# Mutations in an antibody Fv modelled against a sterol binding protein

The target is a sterol binding protein from Thermoplasmata: MTMEEQLRGLIDKFNKKMAEDEKMRDEVKHLTKTVNIDLDTEKYSFKLENAEIFDFSCTALNEADVVITSTPENLQKLLDKELRPMRAYLTKKITIKGKIQDLMFLKKFF

The starting Fv, with VH and VL each numbered sequentially: VH: QVKLVESGGGVVQPGRSLRLSCEASGFKVSHYSMHWVRQAPGKGLEWVAVIRDSGIRKYYADSVKGRFTISRDNSKNTVFMQMDSLRAEDTAVYYCHRAVFLGPDPKDYWGQGTLVTVSS VL: DIQMTQSPSTLSASVGDRVTITCRASQFISNELAWYQQKPGKAPKLLIYKASNLQSGVPSRFSGSGSETHFTLTISSLQPDDVATYYCQEYKKIPWTFGQGTKVEIK

Co-folded model of the target and the binder:
Amino acid sequence: MTMEEQLRGLIDKFNKKMAEDEKMRDEVKHLTKTVNIDLDTEKYSFKLENAEIFDFSCTALNEADVVITSTPENLQKLLDKELRPMRAYLTKKITIKGKIQDLMFLKKFF
Amino acid sequence: QVKLVESGGGVVQPGRSLRLSCEASGFKVSHYSMHWVRQAPGKGLEWVAVIRDSGIRKYYADSVKGRFTISRDNSKNTVFMQMDSLRAEDTAVYYCHRAVFLGPDPKDYWGQGTLVTVSS
Amino acid sequence: DIQMTQSPSTLSASVGDRVTITCRASQFISNELAWYQQKPGKAPKLLIYKASNLQSGVPSRFSGSGSETHFTLTISSLQPDDVATYYCQEYKKIPWTFGQGTKVEIK
């Protein structure tokens, strides 16, 4: 089983929340980023622009503005609410290569 | 097998409306940004509109903004374009296009096109 | 909006010739540039994406190069099957824009 379906679910939730909540949208709408999600044996990518995620793919870009590294197990814990995004970052269960402003996105995405 | 089939083109007078459909098979329209691109007879390609993967964000060329509306019905796996207040310069073949350039091997898909002729 | 200027408008060459088509963007687009081939009565077909990446199934005689604002499509040895109109397209930002096209003919 891959994490594709679950990541698409997260993306759908993110996009719906951004459409419904202007305050949350305002916090991330300044970001224009390409994102890789590297889950060891599984790789994914998408674009973030104007508080919208789109162009999801089950492949990694050769270069991305943001690289989120984790495992399928830790991603599952985030989905199950057993692991909070910032705690995952601080304990290195999720690492992010990018700029500090990308932590706001990480918090809202997960 | 990925396939896009446009329909709804025809001959109409200026000021009238048409609704184009693009029925997709072999993939879910909800997984991709879907575009309309048009080509006037003997002319080049012009991007017209996009509906994003989510179905929430929609963008239009300035030449059609306020007159055209892109939409989709995921249960029918179909993208639509409502074209109101049609003008002679809207005369073109309209293509439905799946365009994702992100990643190492994007697949490019176009429909056969549907002709819209706007003339008095 | 970004403008894409393509040259030449028409190109006539012999079978086996090296053919070069250029495309210039009015603004920085990095490498977010695609090349399409269109034959009469048919929909466009993607040849090159990301300025230089060959789409699968496209003959290796096609290549793309360039970045930022200047881009080139090259056919290393023109074949009869390559008679078509070629378009560049930027996809850096909405609205997407195409070049005006280059019609390639055999002498």

Every structure and every effect on binding described here comes from computation, not from experiment.

## VH Gly103 to Ser

With VH Gly103 changed to Ser, predicted affinity increases, and the mutant becomes the parent sequence. This CDR-H3 position only grazes target loop residues Thr59 and Leu61, whether it holds Gly or Ser, so the contacts do not explain the gain. Serine has less backbone freedom than glycine and may steady the CDR.

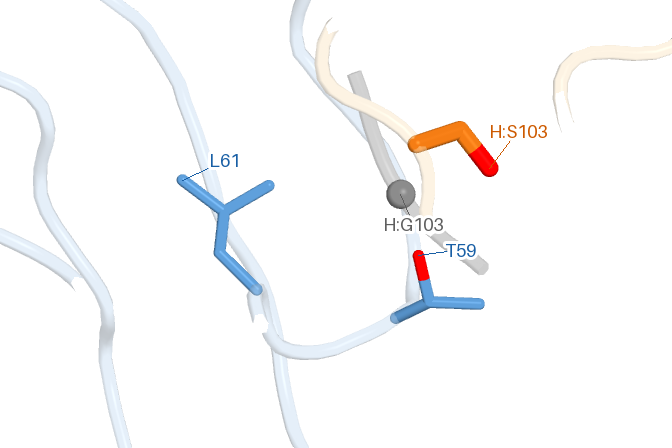
VH Gly103 to Ser near Thr59 and Leu61, with the old side chain in gray, the new one in orange and target residues in blue. Dashes in these pictures mark polar contacts in a single prediction; the text counts only contacts that most of the models share.

## VH Arg57 to Ile

The mutant with Ile in place of VH Arg57 is predicted to bind worse, so Arg stays. From CDR-H2, the arginine hydrogen-bonds to the target backbone at Asn50 and Ala51 and forms a salt bridge with target Glu52. Isoleucine still rests against Glu52 but has neither charge nor side-chain donors. It probably gives up the polar interactions without offering anything in return.

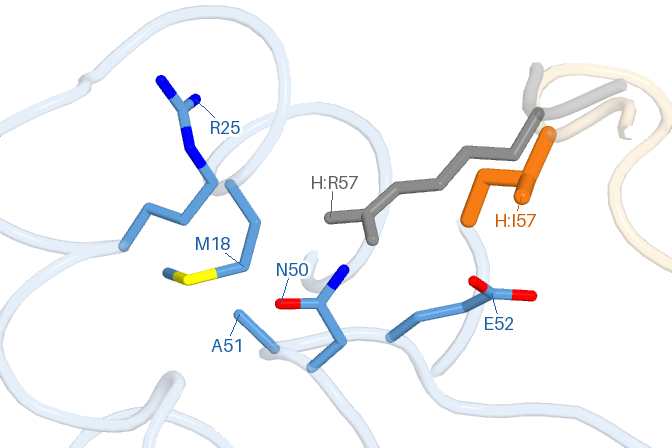
VH Arg57 to Ile, shown with target Asn50, Ala51 and Glu52.

## VH Val100 to Asn

Changing VH Val100 to Asn improves the modelled interface, and this mutation is carried forward. Both residues lie against target Asp55 from CDR-H3, and no new bond appears. A neutral amide may simply be a better neighbor for a carboxylate than the hydrocarbon side chain of valine.

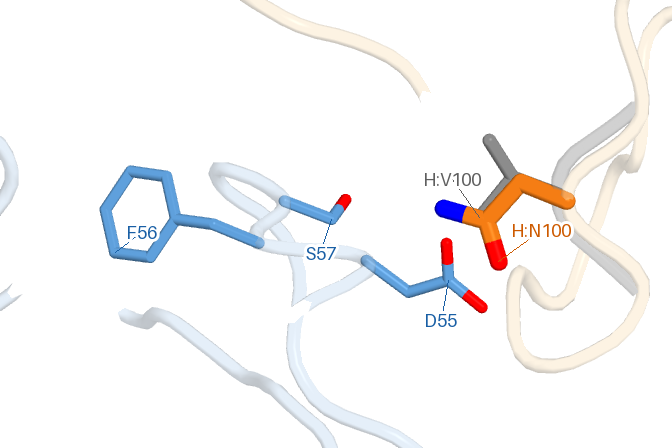
VH Val100 to Asn beside target Asp55, Phe56 and Ser57.

## VH His31 to Gln

The mutation of VH His31 to Gln is computed to be strongly unfavorable and is dropped. In the parent sequence, this CDR-H1 histidine leans on Arg8 in a target helix and hydrogen-bonds to it. The mutant cannot be placed reliably on the target, so it has no contacts to compare. Glutamine can also form hydrogen bonds, which suggests that the shape of the histidine ring matters.

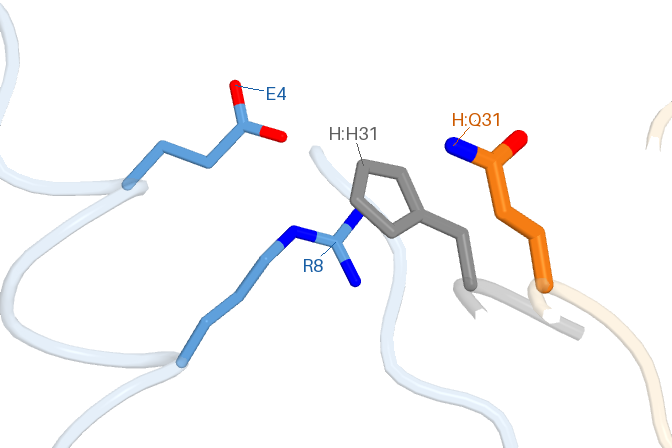
VH His31 to Gln, with target Glu4 and Arg8.

## VH Asp53 to Gly

Predicted affinity decreases sharply when VH Asp53 becomes Gly, and the parent sequence is unchanged. The CDR-H2 aspartate sits against target Phe54 and hydrogen-bonds to the target backbone at Asp55 and Phe56, despite the nearby negative charge of Asp55. With glycine, the model finds no convincing binding arrangement. A carboxylate is a good acceptor for backbone NH groups, and removing it probably takes away an anchor.

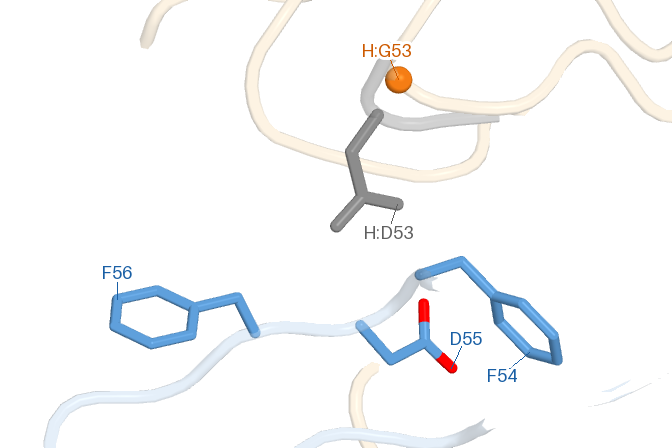
VH Asp53 to Gly next to target Phe54, Asp55 and Phe56.

## VH Ser54 to Ala

Replacing VH Ser54 with Ala is expected to hurt considerably, so Ser is retained. Either side chain touches Asn15 on the target's helical surface. The visible difference lies further along CDR-H2, where VH Arg57 loses its salt bridge with target Glu52. The serine hydroxyl may help organize the loop, though the local contacts alone do not account for so large an effect.

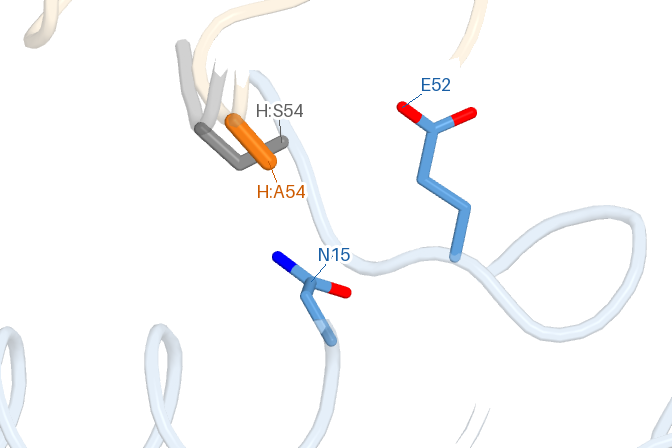
VH Ser54 to Ala, shown with target Asn15 and Glu52.

## VH Leu102 to Phe

When VH Leu102 is changed to Phe, the modelled interface deteriorates markedly, and the mutant is set aside. Both CDR-H3 residues contact Lys47 on a target strand, but the contacts of CDR-H2 rearrange. VH Ser54 leaves target Asn15 and hydrogen-bonds to target Glu52, while VH Tyr59 loses its own bond to Glu52. VH Arg57 gains packing against target Asn50 but loses its bond to the Ala51 backbone. The larger, rigid ring seems to be accommodated at the expense of the neighboring loop.

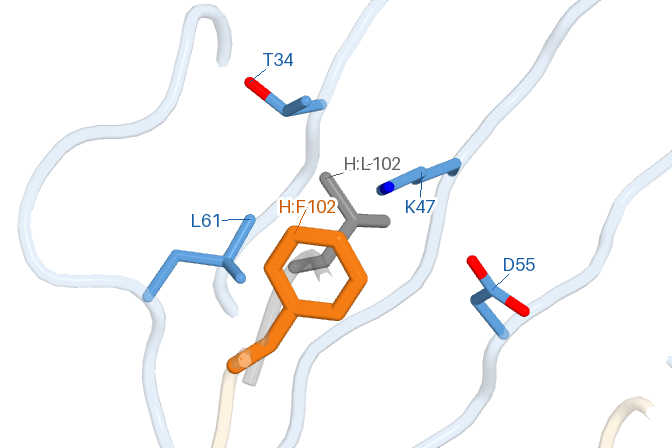
VH Leu102 to Phe among target Thr34, Lys47, Asp55 and Leu61.

## VH Arg57 to Pro

With Pro substituted for VH Arg57, the Fv is predicted to bind much worse, and Arg again stays. No trustworthy complex emerges. Like isoleucine, proline cannot supply arginine's bonds to target Asn50, Ala51 and Glu52. It also constrains the backbone and lacks an amide hydrogen, so distortion of CDR-H2 could explain why it fares worse than isoleucine.

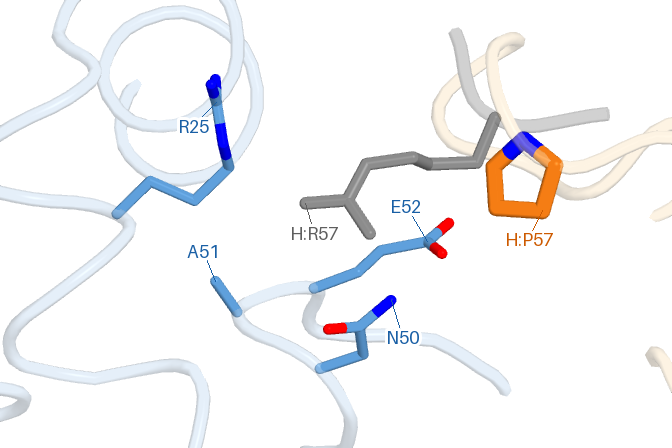
VH Arg57 to Pro near target Arg25, Asn50, Ala51 and Glu52.

## VH Asn100 to Gly

Mutating VH Asn100 to Gly decreases predicted affinity, so the parent sequence keeps Asn. The asparagine rests on target Asp55, whereas glycine makes no consistent contact and the Fv shifts on the target. VH Arg52 stops packing against target Glu52 and gains a salt bridge with target Glu49. VH Ser54 moves from target Asn15 to Glu52, and VH Arg57 loses its bond to the target's Ala51 backbone. A side chain at VH position 100 appears to help hold the Fv in register.

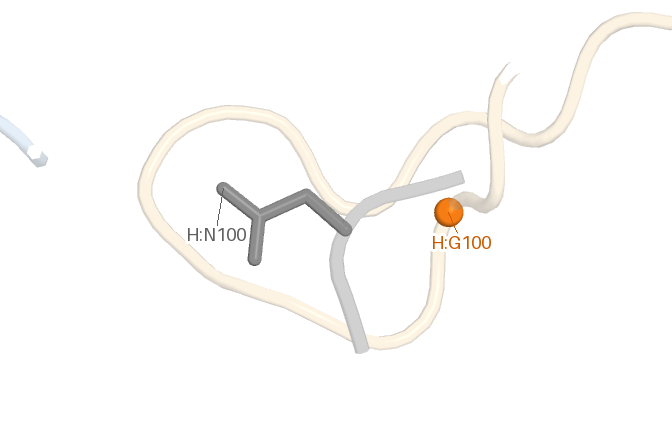
VH Asn100 to Gly, with the earlier binder superimposed on the new pose and no target residue near enough to draw.

## VH His31 to Leu

The change from VH His31 to Leu is expected to hurt badly and is not adopted. Histidine's packing and hydrogen bond with target Arg8 give way to a complex too uncertain to interpret. Neither a flexible polar side chain nor a branched hydrophobic one has replaced it successfully. A flat, polar ring may be especially well suited to lying beside arginine.

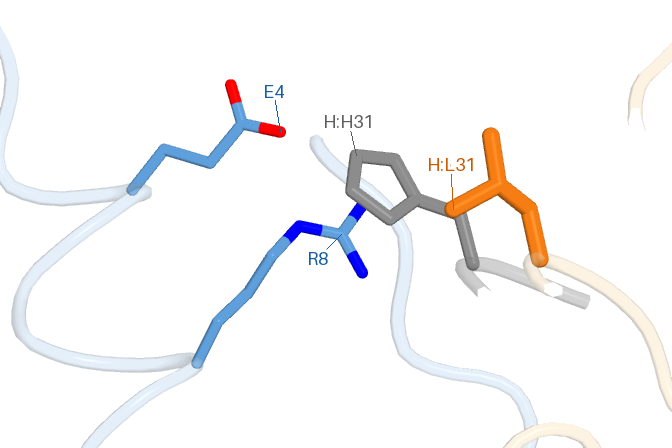
VH His31 to Leu, with target Glu4 and Arg8.

## VH Asp53 to Glu

Lengthening VH Asp53 to Glu is computed to be favorable, and this mutant becomes the parent sequence. Glutamate keeps the packing on target Phe54 and the bonds to the Asp55 and Phe56 backbone, and it remains close to the charge of Asp55.

The differences appear elsewhere. VH Asn100 gains a hydrogen bond to the target's Asp55 backbone, VH Leu102 reaches target Phe46, and VH Ile56 moves from target Asn15 to Ala19. VH His31 loses its hydrogen bond to target Arg8, so that bond seems dispensable. The extra methylene may preserve the anchor while letting CDR-H3 settle more closely.

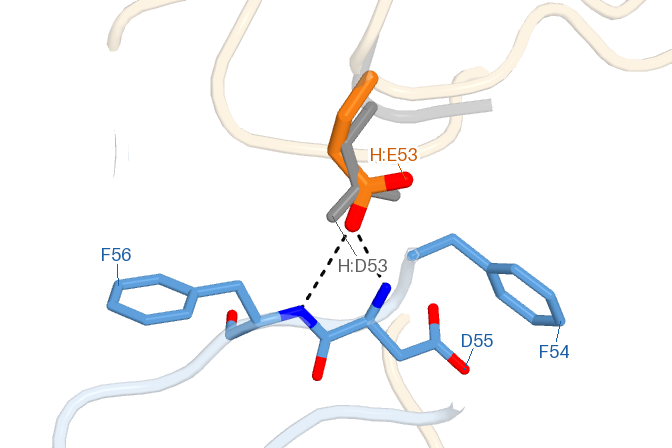
VH Asp53 to Glu beside target Phe54, Asp55 and Phe56.

## VH Arg57 to Phe

Exchanging VH Arg57 for Phe leaves predicted affinity about the same, and the parent sequence keeps Arg. The salt bridge with target Glu52 and the bonds to the Asn50 and Ala51 backbone disappear, but the ring spreads across target Asn15, Ala19 and Glu52. VH Ile56 returns from Ala19 to Asn15, and VH Asn100 loses its bond to the target's Asp55 backbone.

Broader packing apparently offsets the lost polar interactions, something isoleucine and proline do not achieve in the earlier parent sequences. A positive charge is therefore not essential here in this model.

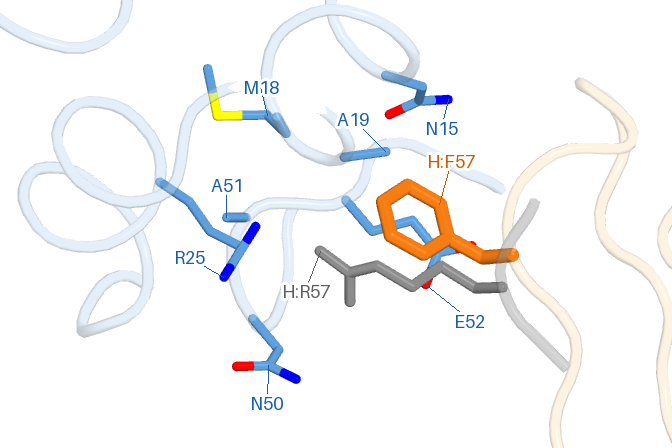
VH Arg57 to Phe among target residues including Asn15, Ala19 and Glu52.

## VH Arg52 to Tyr

The mutant carrying Tyr instead of VH Arg52 is predicted to bind far worse and is discarded. This CDR-H2 arginine lies against target strand residues Glu52 and Phe54 and forms a salt bridge with the glutamate. The model cannot settle on a placement for the mutant. Tyrosine offers a packing surface but no positive charge, and its rigid ring may not fit where the flexible arginine does.

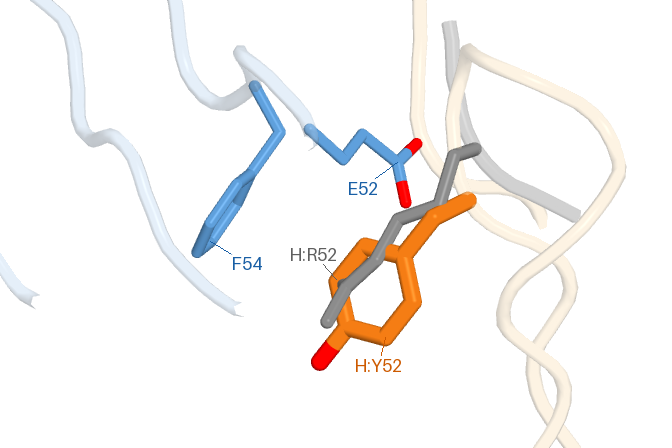
VH Arg52 to Tyr, shown with target Glu52 and Phe54.

## VH Ser33 to Lys

Changing VH Ser33 to Lys causes a large decrease in predicted affinity, so Ser remains. The CDR-H1 serine only brushes target Asp55. Lysine could in principle pair with that carboxylate, yet the mutant yields no dependable complex. There may be too little room for a long side chain, since an opposite charge nearby is useful only if it fits.

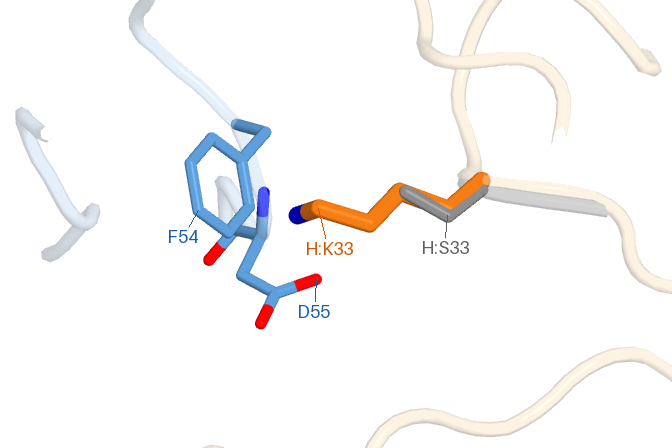
VH Ser33 to Lys near target Phe54 and Asp55, with the mutant superimposed on the parent's pose.

## VH Asn100 to Asp

With VH Asn100 mutated to Asp, the modelled interface deteriorates, and Asn is kept. Asparagine packs against target Asp55 and hydrogen-bonds to its backbone. Aspartate holds no lasting contact with the target, and VH Leu102 also loses touch with target Phe46. The two side chains are nearly the same size, so the likely causes are repulsion from Asp55 and loss of the amide donor.

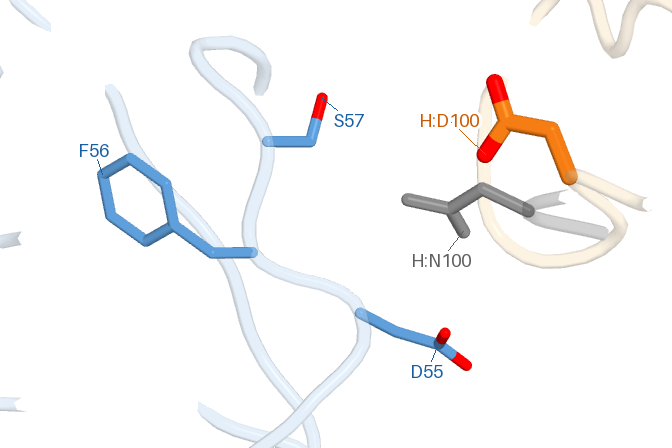
VH Asn100 to Asp beside target Asp55, Phe56 and Ser57.

## VH Glu53 to Asn

The mutation of VH Glu53 to Asn is computed to be highly unfavorable, and Glu stays. Asparagine still touches target Phe54 and avoids the like charge of Asp55, but it hydrogen-bonds to the target backbone at Ile53 instead of Asp55 and Phe56. VH Asn100 loses its bond to Asp55 as well. Since both Asp and Glu serve here while Gly and Asn do poorly, the carboxylate's hold on the backbone seems to outweigh any repulsion.

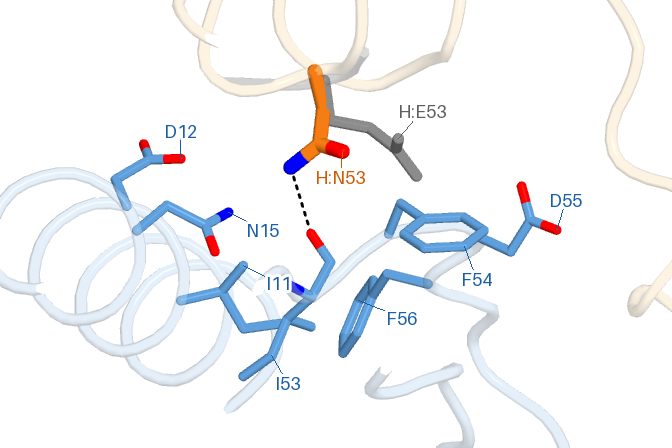
VH Glu53 to Asn, with target residues including Ile53, Phe54, Asp55 and Phe56.

## The final design and what the target wants

The best design combines VH Gly103 to Ser, Val100 to Asn and Asp53 to Glu. It has a confidently modelled interface and is predicted to bind far better than the starting Fv.

Its sequence is: VH: QVKLVESGGGVVQPGRSLRLSCEASGFKVSHYSMHWVRQAPGKGLEWVAVIRESGIRKYYADSVKGRFTISRDNSKNTVFMQMDSLRAEDTAVYYCHRANFLSPDPKDYWGQGTLVTVSS VL: DIQMTQSPSTLSASVGDRVTITCRASQFISNELAWYQQKPGKAPKLLIYKASNLQSGVPSRFSGSGSETHFTLTISSLQPDDVATYYCQEYKKIPWTFGQGTKVEIK

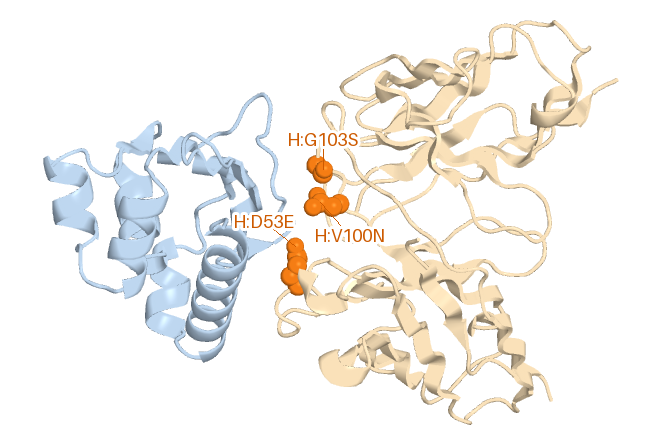
The final complex, with the target in pale blue, the binder in pale orange and side chains that differ from the start as orange spheres.

The predictions favor an interface carried by VH and centered on the target segment from Asn50 to Phe56. They call for a carboxylate at VH position 53, preferably Glu, to bond to the Asp55 and Phe56 backbone, and a neutral amide at VH position 100 beside Asp55. Target Glu52 is served by VH Arg52, Arg57 and Tyr59, with Arg57 also reaching the Asn50 and Ala51 backbone. Phe is a comparable alternative at VH position 57.

Around this center, the models favor VH His31 against target Arg8, VH Ser54 against Asn15, and VH Leu102 against Phe46, Lys47, Asp55 and Leu61. Ser is preferred to Gly at VH position 103, for reasons the contacts leave open.

The computed results argue against added bulk at VH positions 33 and 102, Tyr at 52, Ala at 54, Ile or Pro at 57, and Gln or Leu at 31. Near target Asp55, charge has to be judged position by position: the predictions disfavor removing the carboxylate at VH position 53, but they also disfavor adding one at VH position 100 or stripping that position to Gly.